A tryptophan in a cluster of aromatic residues on a basic helical surface

The most distinctive residue of this site is a tryptophan on a target helix, its broad, flat ring open to a partner. Phenylalanines and a second tryptophan lie near it, and arginines and lysines surround the greasy patch. The target is a glycosyltransferase family 1 protein, perhaps one domain of it, from a family of enzymes that transfer sugars. The binder is a small helical protein of 76 residues. Every structure and every binding outcome described here is computed from models of the two proteins together; none is a laboratory measurement.

Target sequence: MSTLPIVCLALGDFYGLGDQYVSRMYEMLGRHCDRPFQLYCYTDRARRLPAAVETRDCAGWSELDRPGMRATTRKLGLFNPAYLPFEEFLYLDLTLVIRSAMRPLLEFATGSDKDLVIVDDWHHEGYNSSVMRIRPQPLRFVYDAFVAGERYPQKVLGDQEFLHAVIARRGAQARVDLFPAGQVISYKQAVRTGRRDPGLARRMVDEAVIVKFHGEPRMHEAFDPFHHFWRIRLRDWAHGRWRSPVPTRELKREWLGGPGRQA

Starting binder sequence: IDYEELFDAINTPESQEEPLDAPDFEAFLERALADAEGLLEGDSNGEMDPLDREEIEESRDAIRRALREVRRRKRR

Structure prediction before any mutation:
């Protein structure tokens, strides 16, 4: 089985946590990716990372910075084969927990003949770009359209909205596959579900491969007891809902895992 | 304040301790209120997801209510 290229993007200070997020990603991959892989960290600055992680420079991707759009538009560089010289690769956002064996997710992603395998967004019509399998050469039109300044009548604030819009404009939906429901889940959606149905929220987390932290609260805030309590628990606690809606401590433990987590 | 111990105590279903009487809880709530208000002020351009903003506003209001109750209990 050939080595799977896995790509992450670490830009700026990243809450002072960028090196740790990449190192934790590498360790989670070591525990849950049951095939040979190479992690590539695309970054704009020097990083202190495990020796096995390959660093690539993306400081020069400034053609992707766009006033009025989210900083995540740099992710559109993943569709440039000059930047990503792979036949295909798996992209992972840093703000996620890989909590179980990746085999079913990887078998789906690599078994699909589509150019893009992506998450169906949990809250809005469109895609979530937190986990993607990309074949950059056939998808270069995404990068080219953005650099050319292509615009749409609807509001496009970030990379995933742009990706959805350009695929629709080109009639390229047949080139896209969606990860099976439940493989990659939203932490925030699990929390909201757990307020109504804690058993369902627990099953959502237990059956997921990846739990993605997006929007508010941020991942580091969800894992911090002070921010976790007032962001997630206080409103429910004040209304007598005492049980935790999702197993956040278990997710934090998985993220912190590896040889030293018990010490 | 040991937030890990406070977090664990508050999330224990059978806890008989009333958090509103805890000696450090007022300071916790004051800090949480400042953070919630700072997030809402920082979103003056309306870029935050509307559901995220609504949840922060609800938390802010819950913090205000809890502060009033904590302060009321201290006057006794």
């Amino acid at each position: 089985m050939s080595t799977l290229p896995i790509v992450c993007l670490a830009l700026g200070d990243f809450y002072g946590l960028g090196d740790q997020y990449v190192s934790r990603m590498y360790e989670m991959l070591g525990r849950h990716c049951d095939r040979p892989f190479q992690l590539y960290c695309y970054t704009d600055r020097a990083r202190r990372l495990p020796a096995a992680v390959e660093t690539r420079d993306c400081a020069g991707w400034s053609e992707l910075d766009r006033p009025g759009m989210r900083a995540t538009t740099r992710k559109l560089g993943l569709f440039n084969p000059a930047y990503l010289p792979f036949e295909e690769f798996l992209y992972l956002d840093l703000t996620l927990v890989i909590r179980s064996a990746m085999r079913p997710l990887l078998e789906f992603a690599t078994g699909s003949d589509k150019d893009l395998v992506i998450v169906d967004d949990w809250h809005h019509e469109g895609y979530n770009s937190s986990v993607m399998r990309i074949r950059p050469q056939p998808l270069r039109f995404v990068y080219d359209a953005f650099v050319a300044g292509e615009r749409y009548p609807q509001k496009v604030l970030g990379d995933q909205e742009f990706l959805h819009a350009v695929i629709a404009r080109r009639g390229a939906q047949a080139r896209v596959d969606l990860f099976p429901a439940g493989q990659v889940i939203s932490y925030k959606q699990a929390v909201r579900t757990g307020r109504r149905d804690p058993g369902l929220a627990r099953r959502m987390v237990d059956e997921a491969v990846i739990v993605k932290f997006h929007g508010e609260p941020r991942m580091h805030e969800a894992f911090d007891p002070f921010h976790h309590f007032w962001r997630i628990r206080l409103r429910d606690w004040a209304h007598g809902r005492w049980r935790s809606p999702v197993p956040t401590r278990e997710l934090k433990r998985e993220w912190l895992g590896g040889p030293g987590r018990q010490a | 304040i040991d937030y890990e111990e406070l977090f664990d105590a508050i999330n224990t279903p059978e806890s008989q301790e009333e958090p509103l009487d805890a000696p450090d809880f007022e300071a916790f709530l004051e800090r949480a209120l400042a953070d919630a208000e700072g997030l809402l002020e920082g979103d003056s351009n309306g870029e935050m997801d509307p559901l995220d903003r609504e949840e922060i506003e609800e938390s802010r209001d819950a913090i205000r209510r809890a502060l009033r109750e904590v302060r009321r209990r201290k006057r006794r």

The tryptophan is the target's W230. In the starting model, the binder's third helix lays A32, D35, A36 and L39 against it, while I56, S59 and I63 reach it from the fourth helix. The binder's F25 and F28 meet the target's F229, and F28 also touches F226. At one edge, the binder's D52 and E55 pair with the basic residues K188, R192 and R195. At the other, the binder's first helix sits over P225, H228 and R249, and its second helix rests on W237. This starting binder is the first working design.

The first variant carries L51Q and D52K, and the complex is predicted to be bound far more loosely than the working design. Both residues sit on the binder's fourth helix. L51 lies against the target's R192, while D52 forms salt bridges with K188 and R192 and hydrogen-bonds to the backbone of E216. In the variant, neither new side chain has a reliable placement. A likely reason is charge: a lysine at 52 would face two basic target residues where an acid had paired with them. The edits come together, so their shares can't be separated, and the working design stays as it was.

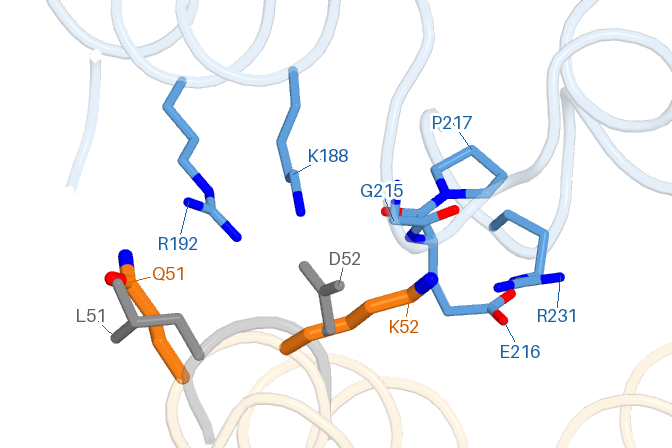
L51Q and D52K, with the variant laid onto the earlier design's pose: old side chains in gray, new ones in orange, and the target's K188, R192, G215, E216, P217 and R231 in blue. In every panel, a dashed line is a polar contact in that particular model; some don't hold up in repeat predictions, and the text doesn't count them.

The next variant pairs A36F with I56A, and in the prediction it greatly underperforms the working design. A36, on the third helix, makes a close contact with the target's W230; I56, on the fourth, touches both W230 and E216. The model gives no dependable position for either replacement. One edit adds bulk against the tryptophan and the other removes it, so the packing around that ring is probably disturbed, though which edit matters more is unknown. Neither is kept.

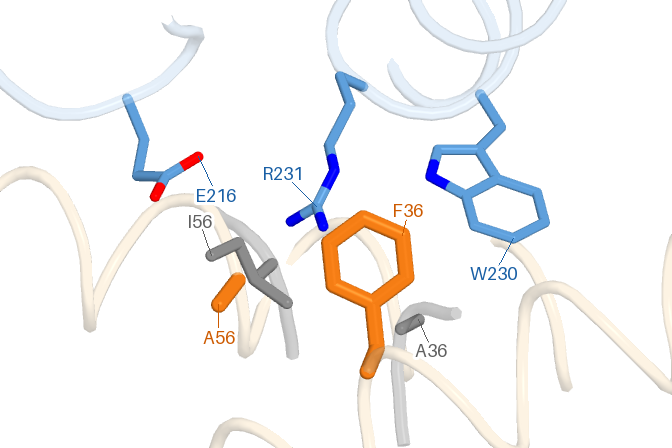
A36F and I56A, shown with the target's E216, W230 and R231.

With D49Q and D52Q introduced, the predicted affinity of the binder for the target falls a long way. D49, in the loop before the fourth helix, only grazes the target's H124, whereas D52 holds its salt bridges to K188 and R192 and its hydrogen bond to the E216 backbone. Glutamine is polar but uncharged, so it can't replace those salt bridges, which plausibly accounts for much of the loss. The modeled interface is too uncertain to say where either glutamine goes. The working design is still the starting binder.

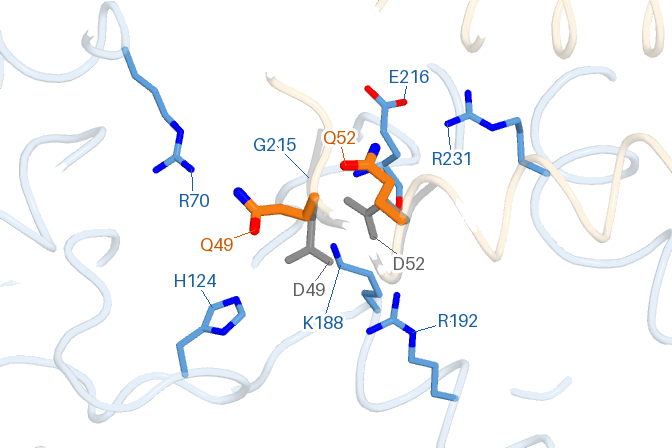
D49Q and D52Q, with the variant laid onto the earlier design's pose, shown with the target's R70, H124, K188, R192, G215, E216 and R231.

D35H is a single edit, and it seems to hurt badly: predicted binding is far weaker. D35 sits on the third helix, where it lies against the target's F226 and W230. Histidine might be expected to suit aromatic neighbors, but the model finds no trustworthy pose for it. The larger ring may simply not fit in the space the aspartate occupies. The edit is dropped.

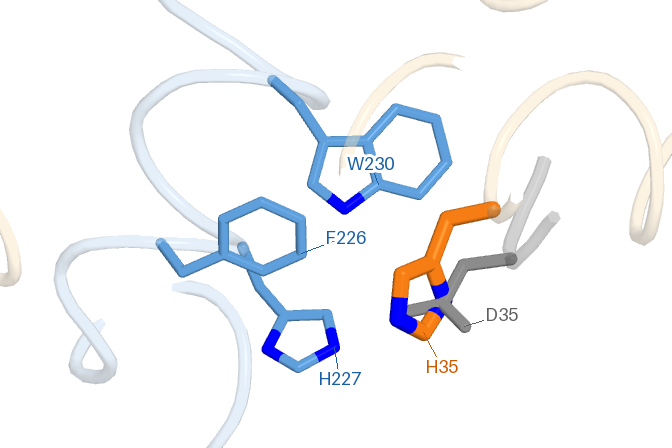
D35H, shown with the target's F226, H227 and W230.

The variant with F7M and I10D is predicted to bind more tightly than the working design. On the first helix, F7 touches the target's P225, H228 and R249. M7 keeps all three and adds F223 and T248, while its backbone hydrogen-bonds to R233 and S244. I10, in the loop that follows, had rested on F229; D10 has no lasting contact in this model. Nearby, Y3 shifts from F226 to F229, L6 gains a backbone hydrogen bond to R233, and D8 loses its salt bridge with R249. Methionine's flexible, greasy chain may account for the wider contact, but the two edits aren't tested apart. Both are carried forward, and this is the new working design.

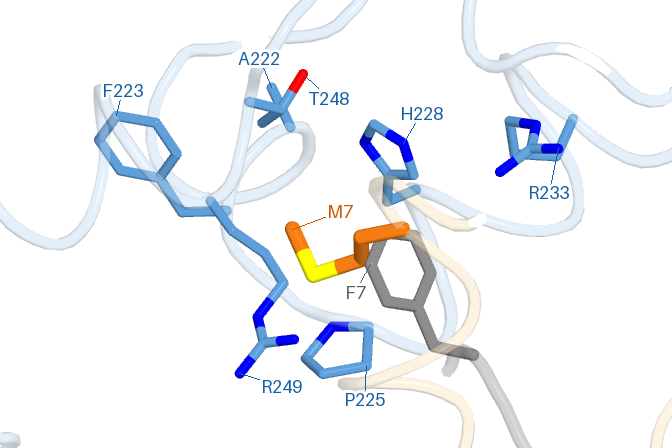
F7M, with the old binder laid onto the new pose, shown with the target's A222, F223, P225, H228, R233, T248 and R249.

Next come L20M and A36I, and the complex seems much more loosely bound in the prediction. L20, on the second helix, packs against the target's W237, and A36 again faces W230. Neither new residue settles into a believable contact. Isoleucine is bulkier than alanine, so crowding against W230 is a reasonable suspicion, as it was with phenylalanine at this position. L20M could also contribute. The working design is unchanged.

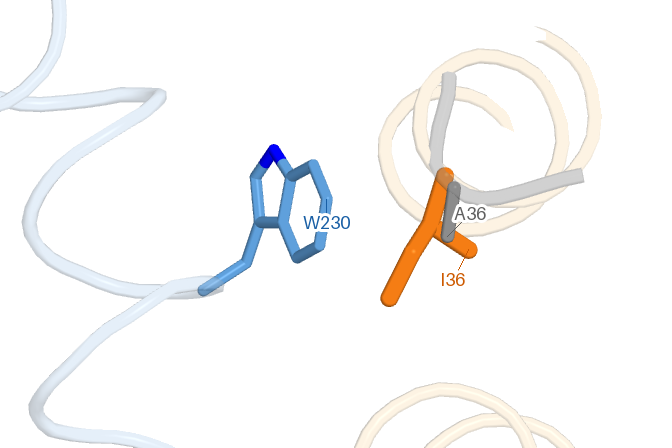
A36I, with the variant laid onto the earlier design's pose, shown with the target's W230.

F28H and E58Q together give a variant predicted to be far weaker than the working design. F28, on the third helix, fills the space beside the target's F226 and F229; E58, on the fourth, pairs its negative charge with R235. The variant's contacts can't be read with any confidence. Histidine is more polar than phenylalanine and glutamine has no charge to offer an arginine, so either edit could plausibly cost binding. Neither is retained.

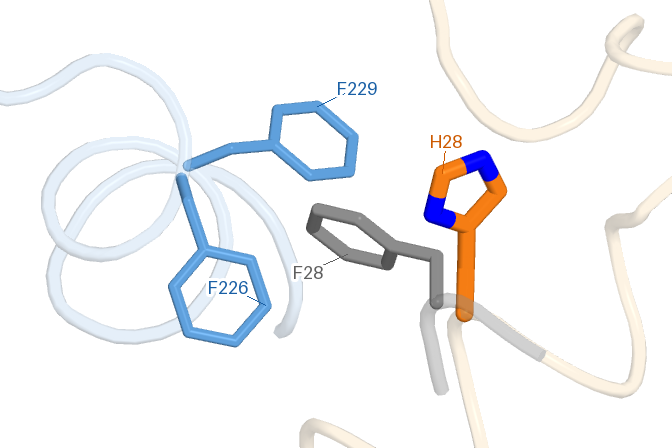
F28H, with the variant laid onto the earlier design's pose, shown with the target's F226 and F229.

Y3D and R31M make up the next variant, which is predicted to underperform the working design by a wide margin. Y3, on the first helix, now lies against the target's P225 and F229, and R31, on the third, covers F226. In the variant, the model commits to no position for D3 or M31. Aspartate brings a charge and no ring to a greasy surface, a probable handicap, though the part played by R31M is unresolved. The working design keeps Y3 and R31.

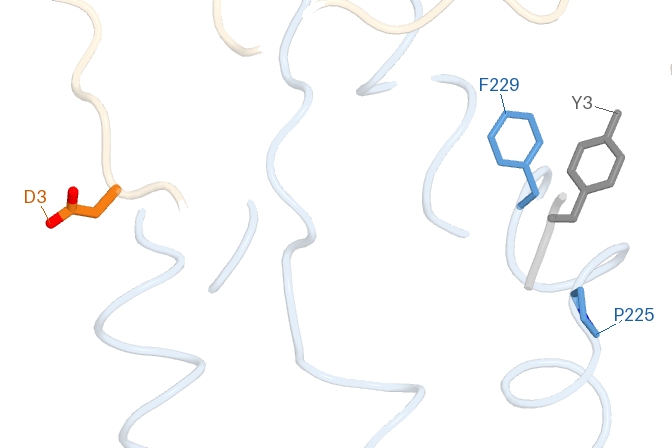
Y3D, with the variant laid onto the earlier design's pose, shown with the target's P225 and F229.

With N11F, a single edit, predicted affinity rises. N11 sits in the loop after the first helix and, in the working design, makes only slight contact with the target's W242. F11 lies against R233, D236, W237 and W242, and its backbone hydrogen-bonds with that of W242. Elsewhere, the Q16 side chain reaches the W237 backbone, F25 also touches W237, and the E55 backbone hydrogen-bonds to R235. A large aromatic ring probably suits this tryptophan-lined spot better than a small polar side chain. N11F joins the working design.

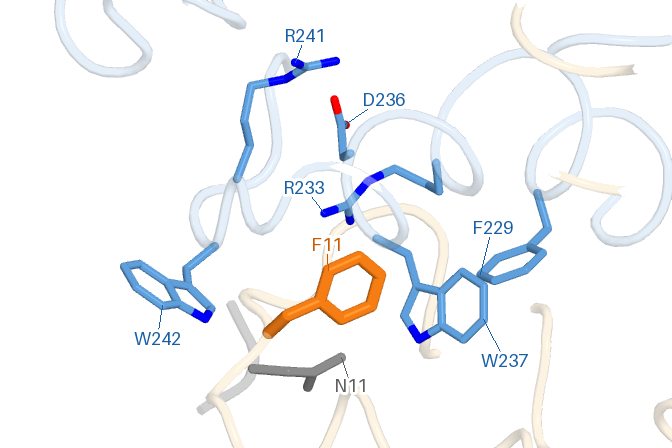
N11F, shown with the target's F229, R233, D236, W237, R241 and W242.

D10T, also a single edit, seems to hurt: binding is predicted to be weaker, though without the collapse seen in several other variants. With F11 in place, D10 does touch the target, lying against R243 and hydrogen-bonding through its side chain to the S244 backbone. T10 gives up both and leans on W242 instead. D8 regains a salt bridge with R249 and F11 adds F229, but E5 loses its own salt bridge with R249 and Q16 its hydrogen bonds to W237. Losing a negative charge beside R243 may be part of the cost. D10 stays.

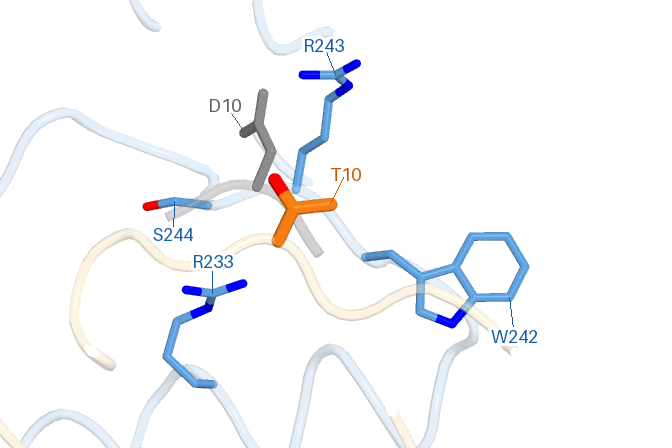
D10T, shown with the target's R233, W242, R243 and S244.

The variant carrying I56L and S59R is predicted to bind far less tightly than the working design. Both positions are on the fourth helix. I56 touches the target's E216, W230 and R231; S59 packs on W230 and hydrogen-bonds to its backbone and to R235. The new side chains have no clear resting place. Arginine is much larger than serine and would bring a positive charge close to R235, a plausible source of trouble, but I56L is not cleared of blame. The working design stands.

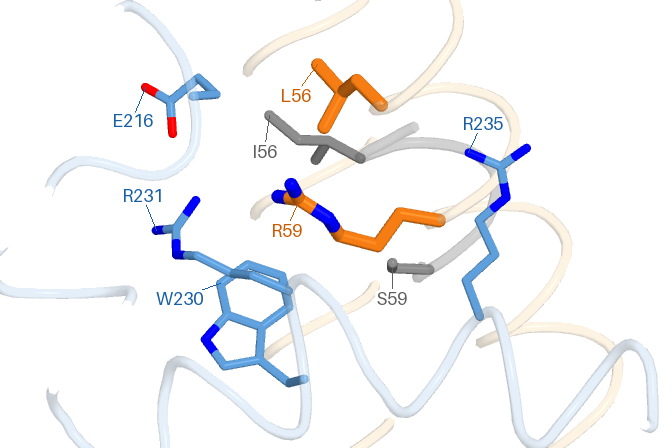
I56L and S59R, shown with the target's E216, W230, R231 and R235.

P19I and A27G together appear to help, with tighter binding predicted. P19, on the second helix, packs on the target's W237, and I19 does the same. Position 27, on the third helix, has no steady contact with the target before or after. F11 gains F229 and the S59 side chain gains the R231 backbone, while Q16 loses its hydrogen bonds to W237 and F25 its contact there. These mixed changes don't explain the improvement, and the edits aren't separated. Both enter the working design.

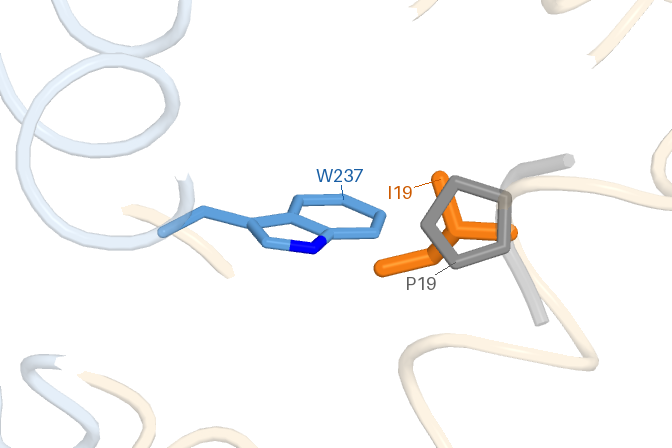
P19I, shown with the target's W237.

With Y3F and A9L, the complex seems about as tightly bound as before. F3 keeps Y3's contacts with the target's P225 and F229, and position 9, in the loop, keeps its backbone hydrogen bond to R233. Q16 gains a hydrogen bond to W237. The ring at position 3 appears to matter more than the tyrosine's hydroxyl, which has no recorded bond to the target. With no predicted gain, the working design keeps Y3 and A9.

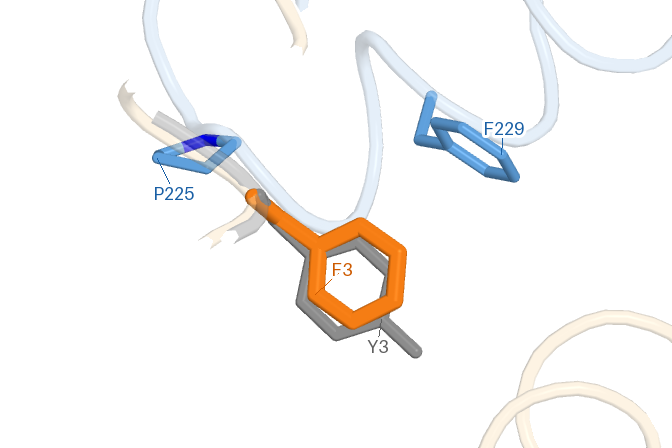
Y3F, shown with the target's P225 and F229.

D52S and A62Y give a complex predicted to be far weaker than the working design. S52 still hydrogen-bonds to the target's K188 and touches E216, but the salt bridges to K188 and R192 and the hydrogen bond to the E216 backbone are gone. On the same helix, Y62 trades A62's contact with L234 for one with A238. I56 moves from E216 to W230, and S59 loses the R231 backbone. The missing charge at 52 is a likely factor, with A62Y a possible partner in the loss. Neither edit is kept.

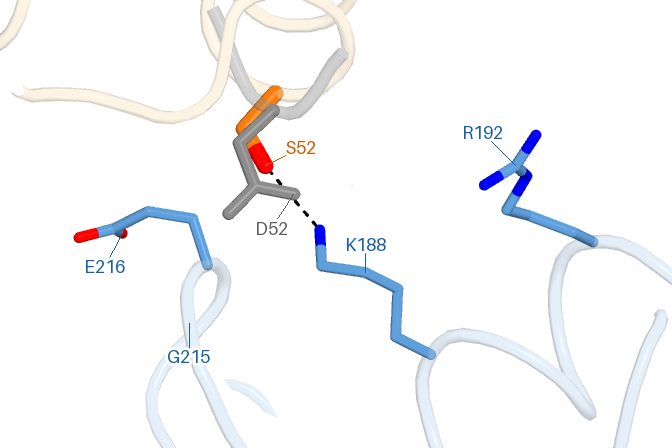
D52S, shown with the target's K188, R192, G215 and E216.

D8E, a single edit, seems to do almost nothing: predicted binding roughly matches the working design. D8, on the first helix, packs on the target's P247 and R249, and its side chain hydrogen-bonds to the backbones of T248 and R249. E8 makes the same contacts. Both residues carry a negative charge, which is probably why the exchange is tolerated. D8 remains.

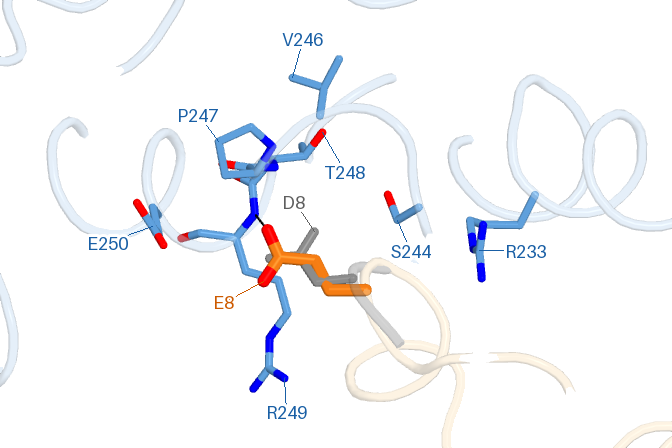
D8E, shown with the target's R233, S244, V246, P247, T248, R249 and E250.

The best design overall is therefore the one that took on P19I and A27G, on top of F7M, I10D and N11F. It is predicted to bind far better than the starting binder, through a confidently modeled interface.

Final binder sequence: IDYEELMDADFTPESQEEILDAPDFEGFLERALADAEGLLEGDSNGEMDPLDREEIEESRDAIRRALREVRRRKRR

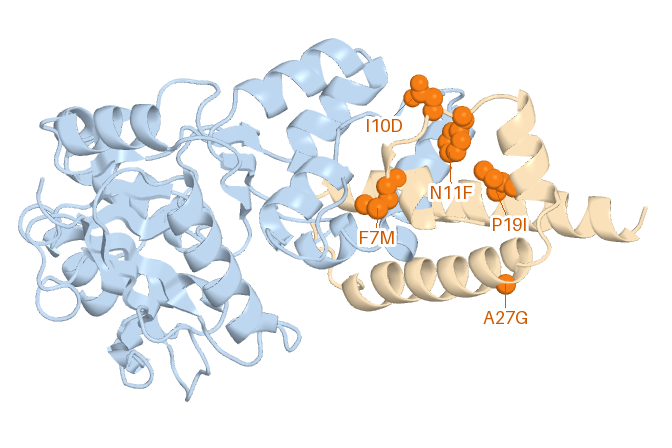
The whole final complex, with the target in pale blue, the binder in pale orange, and the side chains that differ from the start as orange spheres.

What the predictions favor for this target is a greasy, closely fitted center with acids around it. Against W230, position 36 wants a small residue: both variants with a bulky one there fare far worse, though each carries a second edit. D35 is best left alone, since histidine by itself is very costly. I56 also looks hard to replace, as neither alanine nor leucine succeeds, again in paired variants. Beside F226 and F229, the predictions favor phenylalanine at 28 and an aromatic ring at 3, where tyrosine and phenylalanine look equivalent.

Near W237 and W242, phenylalanine at 11 has the clearest support, because that edit is tested alone. Isoleucine at 19 and methionine at 7 belong to successful pairs, so their own contributions are less certain. At the basic edges, D52 should stay acidic to face K188 and R192: lysine, glutamine and serine all fail there, each alongside another edit. Position 8 accepts either acid near R249, and aspartate at 10 is favored over threonine beside R243. The changes to avoid are added bulk against W230, a positive charge facing the target's lysines and arginines, and the loss of an acid that pairs with them.